# Antibody substitutions against an OmpR/PhoB-type domain

An arginine projects from a helix at the center of this site, flanked by aromatic side chains and asparagines. The target is a bacterial OmpR/PhoB-type domain-containing protein, and the binder is an antibody Fv. All structures and outcomes here are computational predictions, with no experimental confirmation.

Target: MAQRGEYVGKLIVLSLDESEKIIYDKIMKIVGESDICVDKTLLKEQEPMRIGELYIQSEQHKVLKRDQEVRLTNIEFRILYVLALHQGSILSKEQIYNFVWNGEYLRDDSNITSHIRRLRKKIEDDPSRPEYIQTVRGVGYRMNMVKKE

Starting antibody: VH: DVQLQESGPSLVKPSQTLSLTCSVTGDSISLYDWSWIRKFPGNRLEYMGYVWLIGLTYYNPSLKSRISITRDTSKNQYYLDLNSVTTEDTATYYCANGGLDYWGQGTLVTVSA VL: DIVLTQSPATLSVTPGNSVSLSCRASQSVDNYLHWYQQKSHESPRLLIKAASTRASGIPSRFSGSGSGTDFTLSINSVETEDFGMYFCQQSYTSPYTFGGGTKLEIK

The predicted pose of the binder on its target:
């Protein structure tokens, strides 16, 4: 029965990637022409994310599953985070590569499929029937819209 | 072709905030990751943290309560703020890209009363 | 954190001879192990990435080997310009960590 108050004003939250820079620039121009005080730190997603039983601690680059730490490599974490940030949207292998390796000097000889396989072994209850990271054949990968309490 | 240059004070008093700027030329900072590294007297290197091209930051747990890395894409600069410094923060500070294959020249920052 | 242990701490060599520098990780880092050179008053310079791949512009006398926990940087026919500090660094997990360094000095 505990009821939190609703916001009286409006909150707009957009998750834009680099390919959507034009949209970002237009929004920031409109906001800049107003009296709205803009805090650039609000444009960073620093809050932990919860997807089903996964708790992604963005600042620490840590992931918990059912309150137990899942140890990920830096690459695995970045893949998980990018998919989680775009939950419900399909990211192509090229998009994932550009997000994950663009600032990483180490190129892995294996493809993204190998990293996804290792990531699934760590976060899926059954990697052969993934609940979180789904393959969309011929297109890419998607973080499922499954939301658990 | 990418060049990095650190700037900021060379002397900071204990308890103050150390603030450094990395100016990047040759490419847009919004397309890559950018790091801060420091080297203590005695040649010990410490990775301090980075800002990912999507804007998410990572901080070494040894520094997380004191460190902030931010960027300003319109100036093509990124920044280090280290709060509540002590003499143990005396080091040469480097900016670098995420792959650590392009480094600035380094700037010595001394923390002294 | 992954601890990288470099040995020896100091290595004295006559120019023209060959040397090997060791880096041992406290747990597997696969091939996410990189080597840097730092001369006095200079920034670190990437020599070897991913255990064995020479960075752009690095002379062929430098080579790297190893995987998992044991890594070696080899310098064939050391030249006078090669003296300085050598560091290994892992990028397998955050935080990235560096080894304590090996000083290569003239004998």
């Amino acid at each position: 029965m505990a009821q939190r108050g609703e916001y009286v004003g409006k909150l707009i939250v957009l998750s834009l990637d680099e390919s959507e820079k034009i949209i970002y620039d237009k929004i920031m121009k409109i906001v800049g022409e107003s009296d709205i005080c803009v805090d650039k730190t609000l444009l960073k997603e620093q809050e932990p994310m919860r997807i089903g039983e996964l708790y992604i601690q963005s600042e620490q680059h840590k992931v918990l599953k059912r309150d137990q730490e899942v140890r990920l490599t830096n690459i695995e974490f970045r893949i998980l985070y990018v998919l989680a940030l775009h939950q419900g949207s399909i990211l192509s292998k090229e998009q994932i590569y550009n997000f994950v390796w663009n600032g990483e000097y180490l190129r892995d000889d294996s493809n993204i499929t190998s990293h996804i396989r290792r990531l699934r072994k760590k976060i899926e209850d059954d990697p052969s029937r993934p609940e979180y990271i789904q393959t969309v054949r011929g297109v890419g990968y998607r973080m499922n819209m499954v939301k658990k309490e | 072709d990418v060049q990095l240059q650190e700037s900021g004070p060379s002397l900071v008093k204990p308890s103050q905030t150390l603030s450094l700027t990395c100016s990047v030329t040759g490419d847009s900072i919004s397309l890559y990751d950018w790091s801060w590294i420091r080297k203590f007297p005695g040649n010990r290197l410490e990775y301090m943290g980075y800002v990912w091209l999507i804007g998410l930051t990572y901080y070494n747990p040894s520094l997380k309560s004191r460190i902030s890395i931010t960027r300003d894409t319109s100036k093509n600069q990124y920044y280090l703020d280290l709060n509540s410094v002590t003499t143990e923060d005396t080091a040469t500070y480097y900016c670098a890209n995420g792959g650590l294959d392009y480094w600035g020249q380094g700037t010595l920052v001394t923390v002294s009363a | 954190d992954i601890v990288l242990t470099q040995s020896p701490a100091t290595l004295s060599v006559t120019p023209g001879n060959s040397v090997s520098l060791s880096c041992r990780a406290s747990q597997s880092v696969d091939n996410y192990l990189h080597w840097y050179q730092q001369k006095s008053h200079e920034s670190p310079r990437l020599l070897i990435k991913a255990a064995s791949t020479r960075a752009s512009g690095i002379p062929s006398r430098f080579s790297g080997s190893g995987s998992g926990t044991d890594f070696t940087l080899s310098i064939n026919s050391v030249e006078t310009e090669d003296f300085g500090m050598y560091f290994c660094q892992q990028s397998y997990t955050s935080p990235y960590t560096f080894g304590g360094g090996t000083k290569l000095e003239i004998k």

Numbering runs sequentially along each chain. Antibody residues are marked heavy-chain or light-chain, and unmarked residues belong to the target.

At the start, the central arginine, R78, forms a salt bridge with heavy-chain D33 and lies against heavy-chain Y50 and W52. CDR-H2 also covers H61, Y81, V82 and F99, while CDR-L3 hydrogen-bonds to N74. Each mutant is built on, and compared with, the best design so far.

## Light-chain S91D

Light-chain S91D is predicted to destabilize the complex severely. The CDR-L3 serine only grazes N74, Y105 and L106, and the mutant has no reliable binding geometry. A carboxylate may be hard to accommodate in this particular arrangement, but the contacts establish no cause. The starting design is kept.

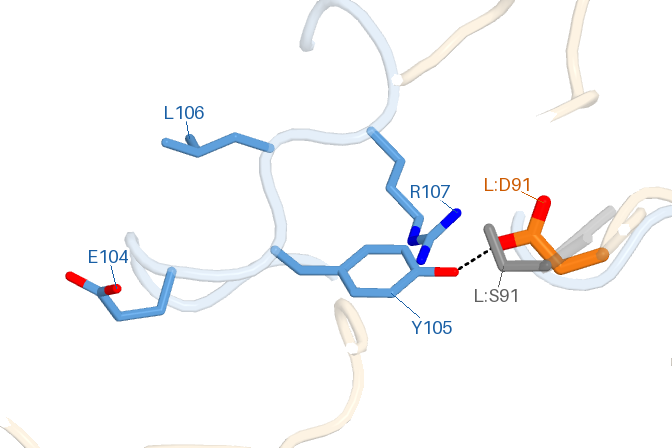
Light-chain S91D near target residues E104, Y105, L106 and R107, with the old side chain gray, the new one orange and the target's residues blue. Only one of the repeated predictions is pictured each time, with dashes for its possible hydrogen bonds; only those that persist from model to model count as bonds in the text.

## Heavy-chain L31S

Heavy-chain L31S is predicted to stabilize the complex and becomes the best design so far. Leucine and serine make the same backbone hydrogen bond from CDR-H1 to N102, so contacts do not explain the gain. Possibly a small polar side chain suits a position where leucine has little to bury itself against.

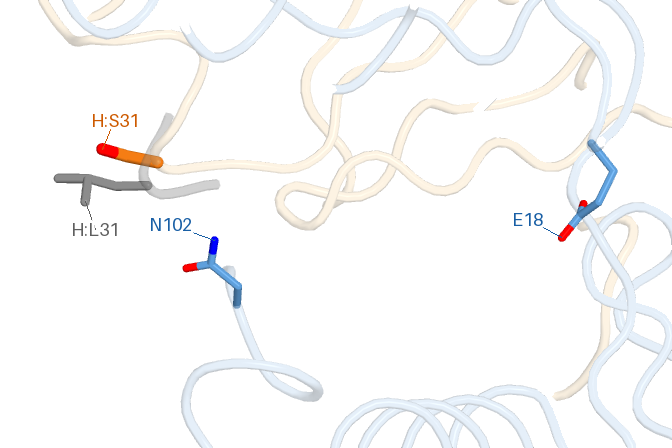
Heavy-chain L31S with target residues E18 and N102.

## Heavy-chain Y58L and light-chain T53Q

Together, heavy-chain Y58L and light-chain T53Q are predicted to destabilize the complex and are dropped. In CDR-H2, tyrosine rests against Q60 and H61, whereas leucine reaches only H61. The CDR-L2 glutamine brushes D109, where threonine had no lasting contact. The antibody repositions, losing the heavy-chain L56 contact with H61 and the light-chain Y32 hydrogen bond to D108, despite gains at G103 and N74. Neither substitution can be blamed individually.

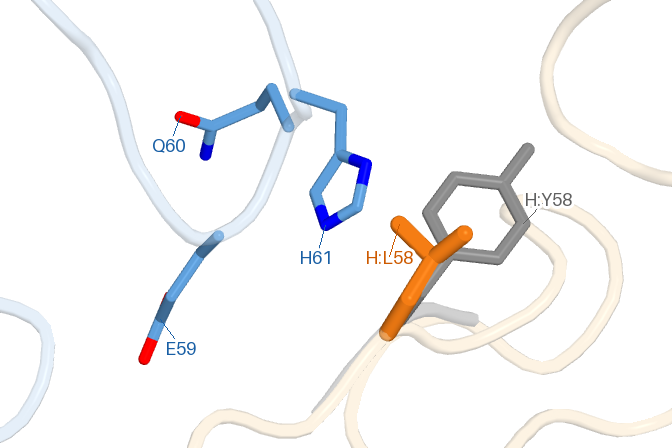
Heavy-chain Y58L beside target residues E59, Q60 and H61.

## Heavy-chain Y50F

The complex is predicted to be destabilized by heavy-chain Y50F, so tyrosine stays. Phenylalanine still lies against H61 and R78 but lacks the hydroxyl that hydrogen-bonds to both. The antibody moves, with the same losses at H61 and D108 as in the preceding mutant. A large ring between these polar residues seems to fit better when it can also bond to them.

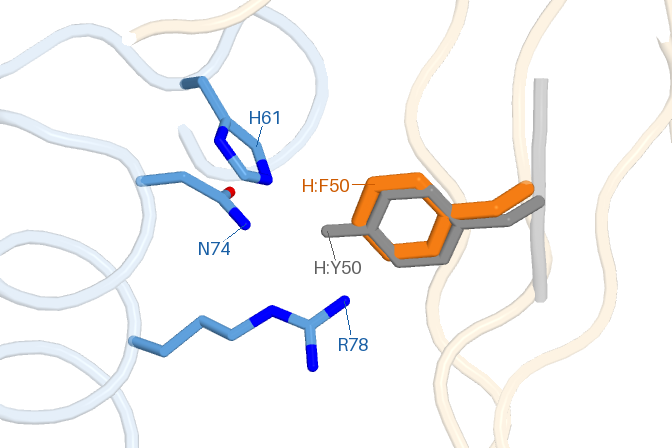
Heavy-chain Y50F among target residues H61, N74 and R78.

## Heavy-chain D33L/Y58G and light-chain H34S

Combining heavy-chain D33L/Y58G with light-chain H34S is predicted to destabilize the complex greatly, and no dependable arrangement emerges. The substitutions remove the R78 salt bridge, the ring against Q60 and H61, and the CDR-L1 histidine against Y105. Leaving R78 without its counter-charge is plausibly costly, though that effect is not isolated. All three are discarded.

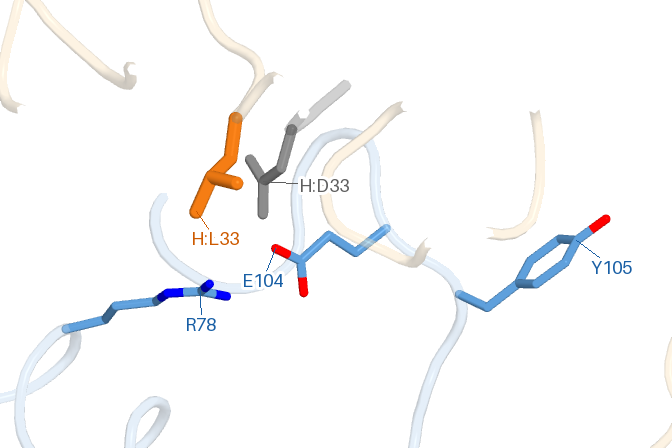
Heavy-chain D33L with target residues R78, E104 and Y105.

## Heavy-chain I54L/Y58H and light-chain H34Y

For heavy-chain I54L/Y58H with light-chain H34Y, the prediction is strong destabilization. The original side chains meet Y81 and F99, Q60 and H61, and Y105, respectively. The replacements are fairly conservative, but they reshape three contact patches at once. The mutant cannot be placed with confidence, leaving the cause unresolved, and it is not kept.

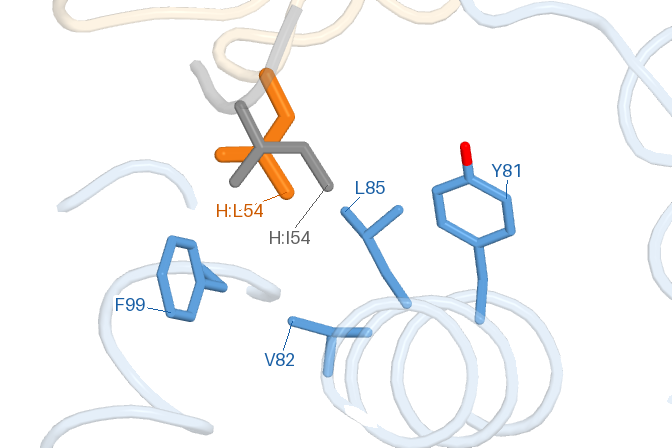
Heavy-chain I54L near target residues Y81, V82, L85 and F99.

## Light-chain Y32D

Light-chain Y32D is predicted to destabilize the complex. The CDR-L1 tyrosine leans on I75 and D108 and hydrogen-bonds to the latter, while aspartate makes no persistent contact. It is probably too short, and its charge is a poor match for D108. A new backbone hydrogen bond from light-chain S94 to N74 does not compensate, and tyrosine is retained.

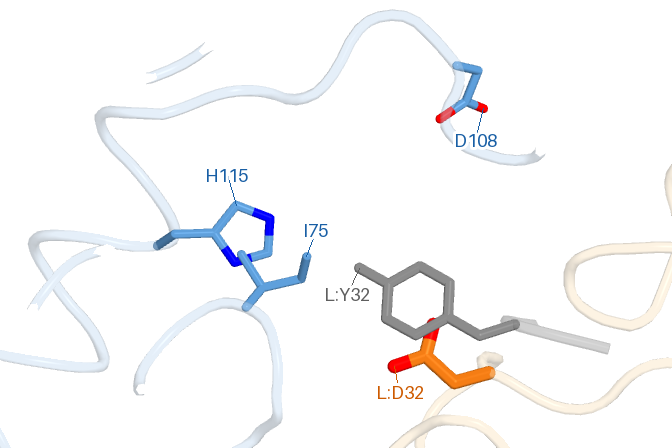
Light-chain Y32D with target residues I75, D108 and H115.

## Heavy-chain Y32K/Y50S and light-chain T93N

Predicted stability is essentially unchanged by heavy-chain Y32K/Y50S with light-chain T93N, which are not adopted. In CDR-H1, lysine settles against N102 and G103, where tyrosine only skimmed N102. Serine gives up the contacts with H61 and R78, and the light-chain Y32 bond to D108 disappears. The CDR-L3 asparagine, like threonine, stays peripheral near N74. Gains and losses may cancel, but heavy-chain Y50 is evidently not indispensable.

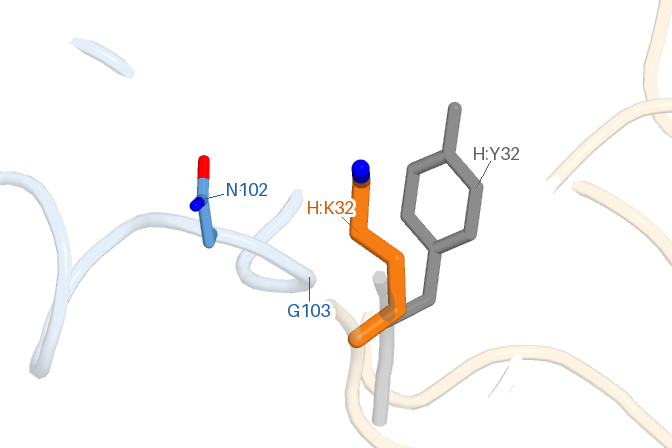
Heavy-chain Y32K beside target residues N102 and G103.

## Light-chain T93I/S94N

Light-chain T93I/S94N is predicted to stabilize the complex, making this the best design so far. Isoleucine, like threonine, only brushes T73 and N74. Asparagine preserves serine's hydrogen bond to N74 and also nestles against it, and heavy-chain T57 gains a backbone hydrogen bond to H61. The longer amide may fit N74 more closely, although the credit belongs to the pair.

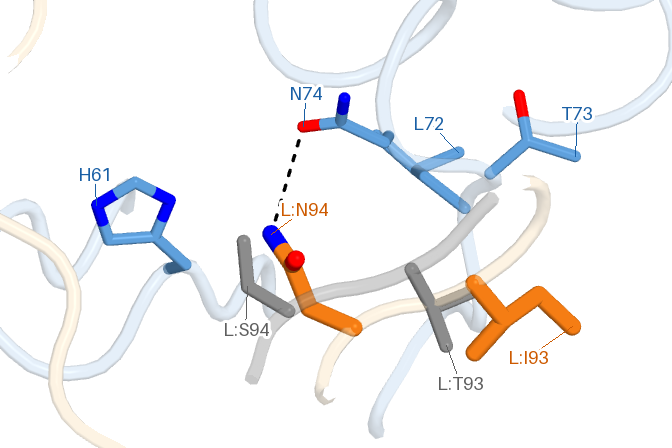
Light-chain T93I/S94N with target residues H61, L72, T73 and N74.

## Heavy-chain I54F

A large predicted destabilization follows heavy-chain I54F. Isoleucine sits against Y81 and F99, whereas phenylalanine trades Y81 for L85 and the antibody is displaced. New contacts form at N102 and F99, but heavy-chain Y32, L53 and L56 leave G103, N102 and S58, respectively. The ring appears too bulky for this hydrophobic patch and is rejected.

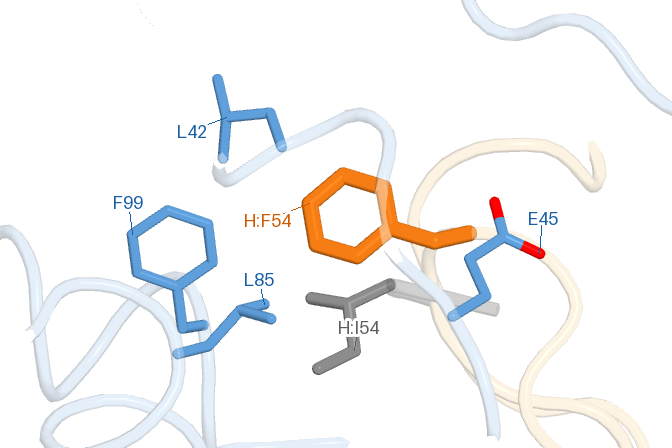
Heavy-chain I54F with target residues L42, E45, L85 and F99, the old binder superimposed on the new pose.

## Light-chain S91D with light-chain I93 and N94 present

In this background, light-chain S91D leaves predicted stability about the same and is not adopted. Serine and aspartate both just graze N74. As the antibody resettles, light-chain N31 bonds to R107 and light-chain Y96 presses against N74, while light-chain N94 releases N74 and heavy-chain Y32 leaves G103. The contrast with the first mutant suggests that this substitution's effect depends on the surrounding sequence.

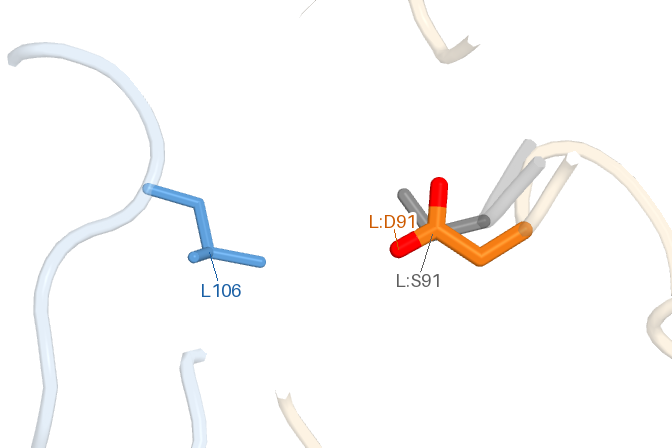
Light-chain S91D near target residue L106.

## Heavy-chain L56I

Heavy-chain L56I is predicted to destabilize the complex, so leucine remains. This CDR-H2 leucine spans Q46, S58, H61, F77 and Y81, but isoleucine keeps only Q46 and Y81. The antibody shifts and heavy-chain T57 loses its bond to H61, though heavy-chain Y58 gains Q60 and light-chain N94 bonds to H61. Branching nearer the backbone probably fills this recess less well.

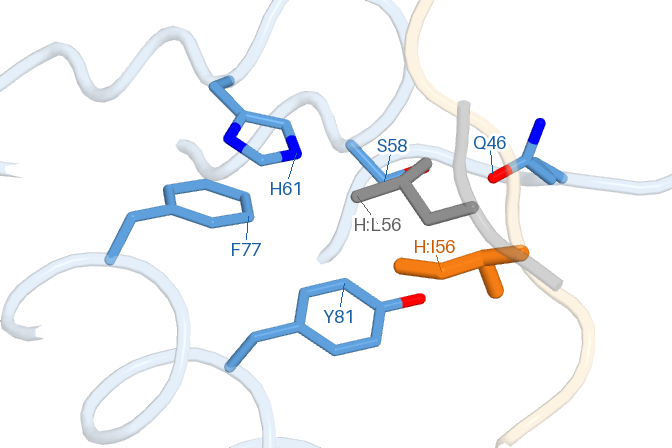
Heavy-chain L56I among target residues Q46, S58, H61, F77 and Y81.

## Heavy-chain I54V

With heavy-chain I54V, the complex is predicted to be about as stable as before. Valine keeps both Y81 and F99, suggesting that isoleucine's extra carbon contributes little. The best design so far is unchanged.

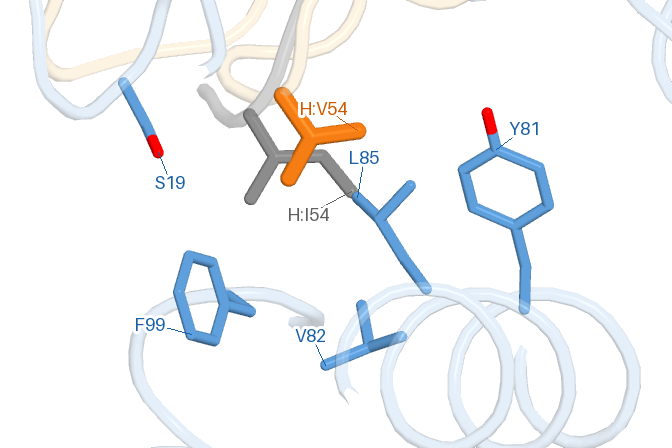
Heavy-chain I54V with target residues S19, Y81, V82, L85 and F99.

## Heavy-chain G55L and light-chain K49V

Heavy-chain G55L with light-chain K49V is predicted to destabilize the complex sharply, yielding no trustworthy placement. The CDR-H2 glycine scarcely reaches Q46, and the framework lysine has no stable target contact at this stage. Glycine may permit a turn that leucine strains, but the two effects cannot be separated. Neither substitution is kept.

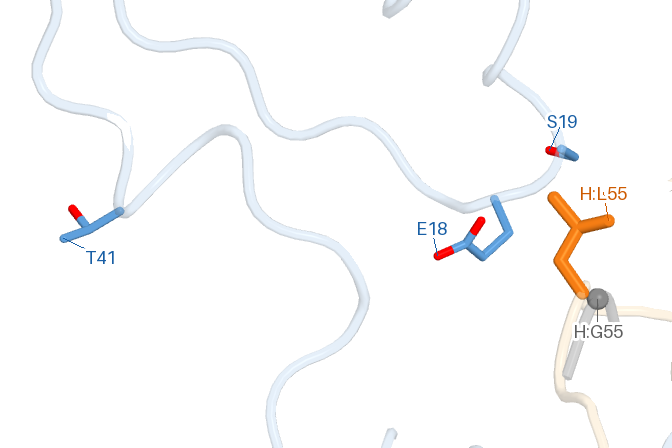
Heavy-chain G55L near target residues E18, S19 and T41.

## Heavy-chain W52L

The complex is predicted to be heavily destabilized by heavy-chain W52L. Tryptophan covers R78, Y81, V82 and F99 and hydrogen-bonds to the F99 backbone. Leucine retains only R78, and the antibody moves, gaining a light-chain Y96 bond to R78 but losing the heavy-chain Y32 contact with G103. The indole's breadth and NH donor both seem useful here, and tryptophan stays.

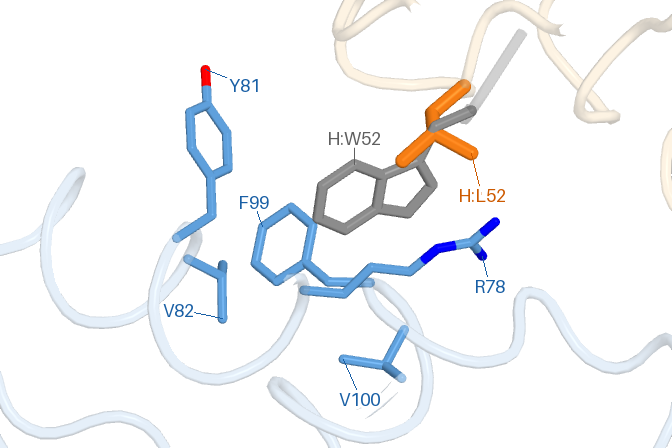
Heavy-chain W52L among target residues R78, Y81, V82, F99 and V100.

## Heavy-chain Y32R/I54V and light-chain S91D

Heavy-chain Y32R/I54V with light-chain S91D is predicted to stabilize the complex and is carried forward. Arginine replaces tyrosine's contact at G103 with packing and a salt bridge at E104. Valine keeps F99 but not Y81, and aspartate still only grazes N74. In the adjusted arrangement, light-chain Y96 packs against N74, while light-chain Y32 and N94 lose their packing with I75 and N74, respectively. Because the other two substitutions were each neutral on this background, the salt bridge is the likeliest source of the gain, though arginine is never tested alone.

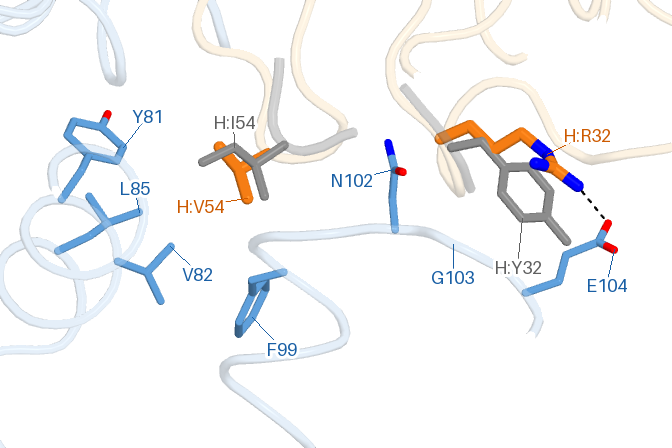
Heavy-chain Y32R/I54V with target residues Y81, F99, N102, G103 and E104.

## The best design and the target's preferences

The best design overall carries heavy-chain L31S/Y32R/I54V and light-chain S91D/T93I/S94N. It is predicted to form a far more stable complex than the starting antibody, with a confidently modelled interface.

Final antibody: VH: DVQLQESGPSLVKPSQTLSLTCSVTGDSISSRDWSWIRKFPGNRLEYMGYVWLVGLTYYNPSLKSRISITRDTSKNQYYLDLNSVTTEDTATYYCANGGLDYWGQGTLVTVSA VL: DIVLTQSPATLSVTPGNSVSLSCRASQSVDNYLHWYQQKSHESPRLLIKAASTRASGIPSRFSGSGSGTDFTLSINSVETEDFGMYFCQQDYINPYTFGGGTKLEIK

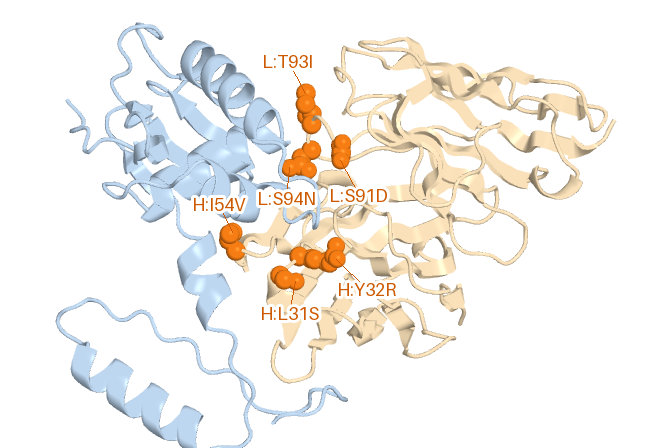
The whole final complex, with the target pale blue, the binder pale orange and side chains that differ from the start as orange spheres.

The predictions favor a precisely shaped CDR-H2. Heavy-chain position 52 calls for tryptophan across R78, Y81, V82 and F99, position 56 for leucine between Q46, H61, F77 and Y81, and position 54 for isoleucine or valine against F99. Tyrosine is preferred to phenylalanine at heavy-chain position 50 and is worth keeping at 58, beside H61.

Around this core, the favored design pairs heavy-chain D33 with R78 and heavy-chain R32 with E104, and has a small polar residue at heavy-chain position 31. Light-chain Y92 and Y96 hold N74, while light-chain Y32 now hydrogen-bonds to H115.

The predictions argue against shrinking heavy-chain W52, putting phenylalanine at heavy-chain position 54 or isoleucine at 56, and replacing light-chain Y32 with aspartate. Substitutions at heavy-chain D33 and G55 and light-chain H34 and K49 warrant caution, although they were tried only in combinations. Light-chain D91 appears acceptable only in a suitable background.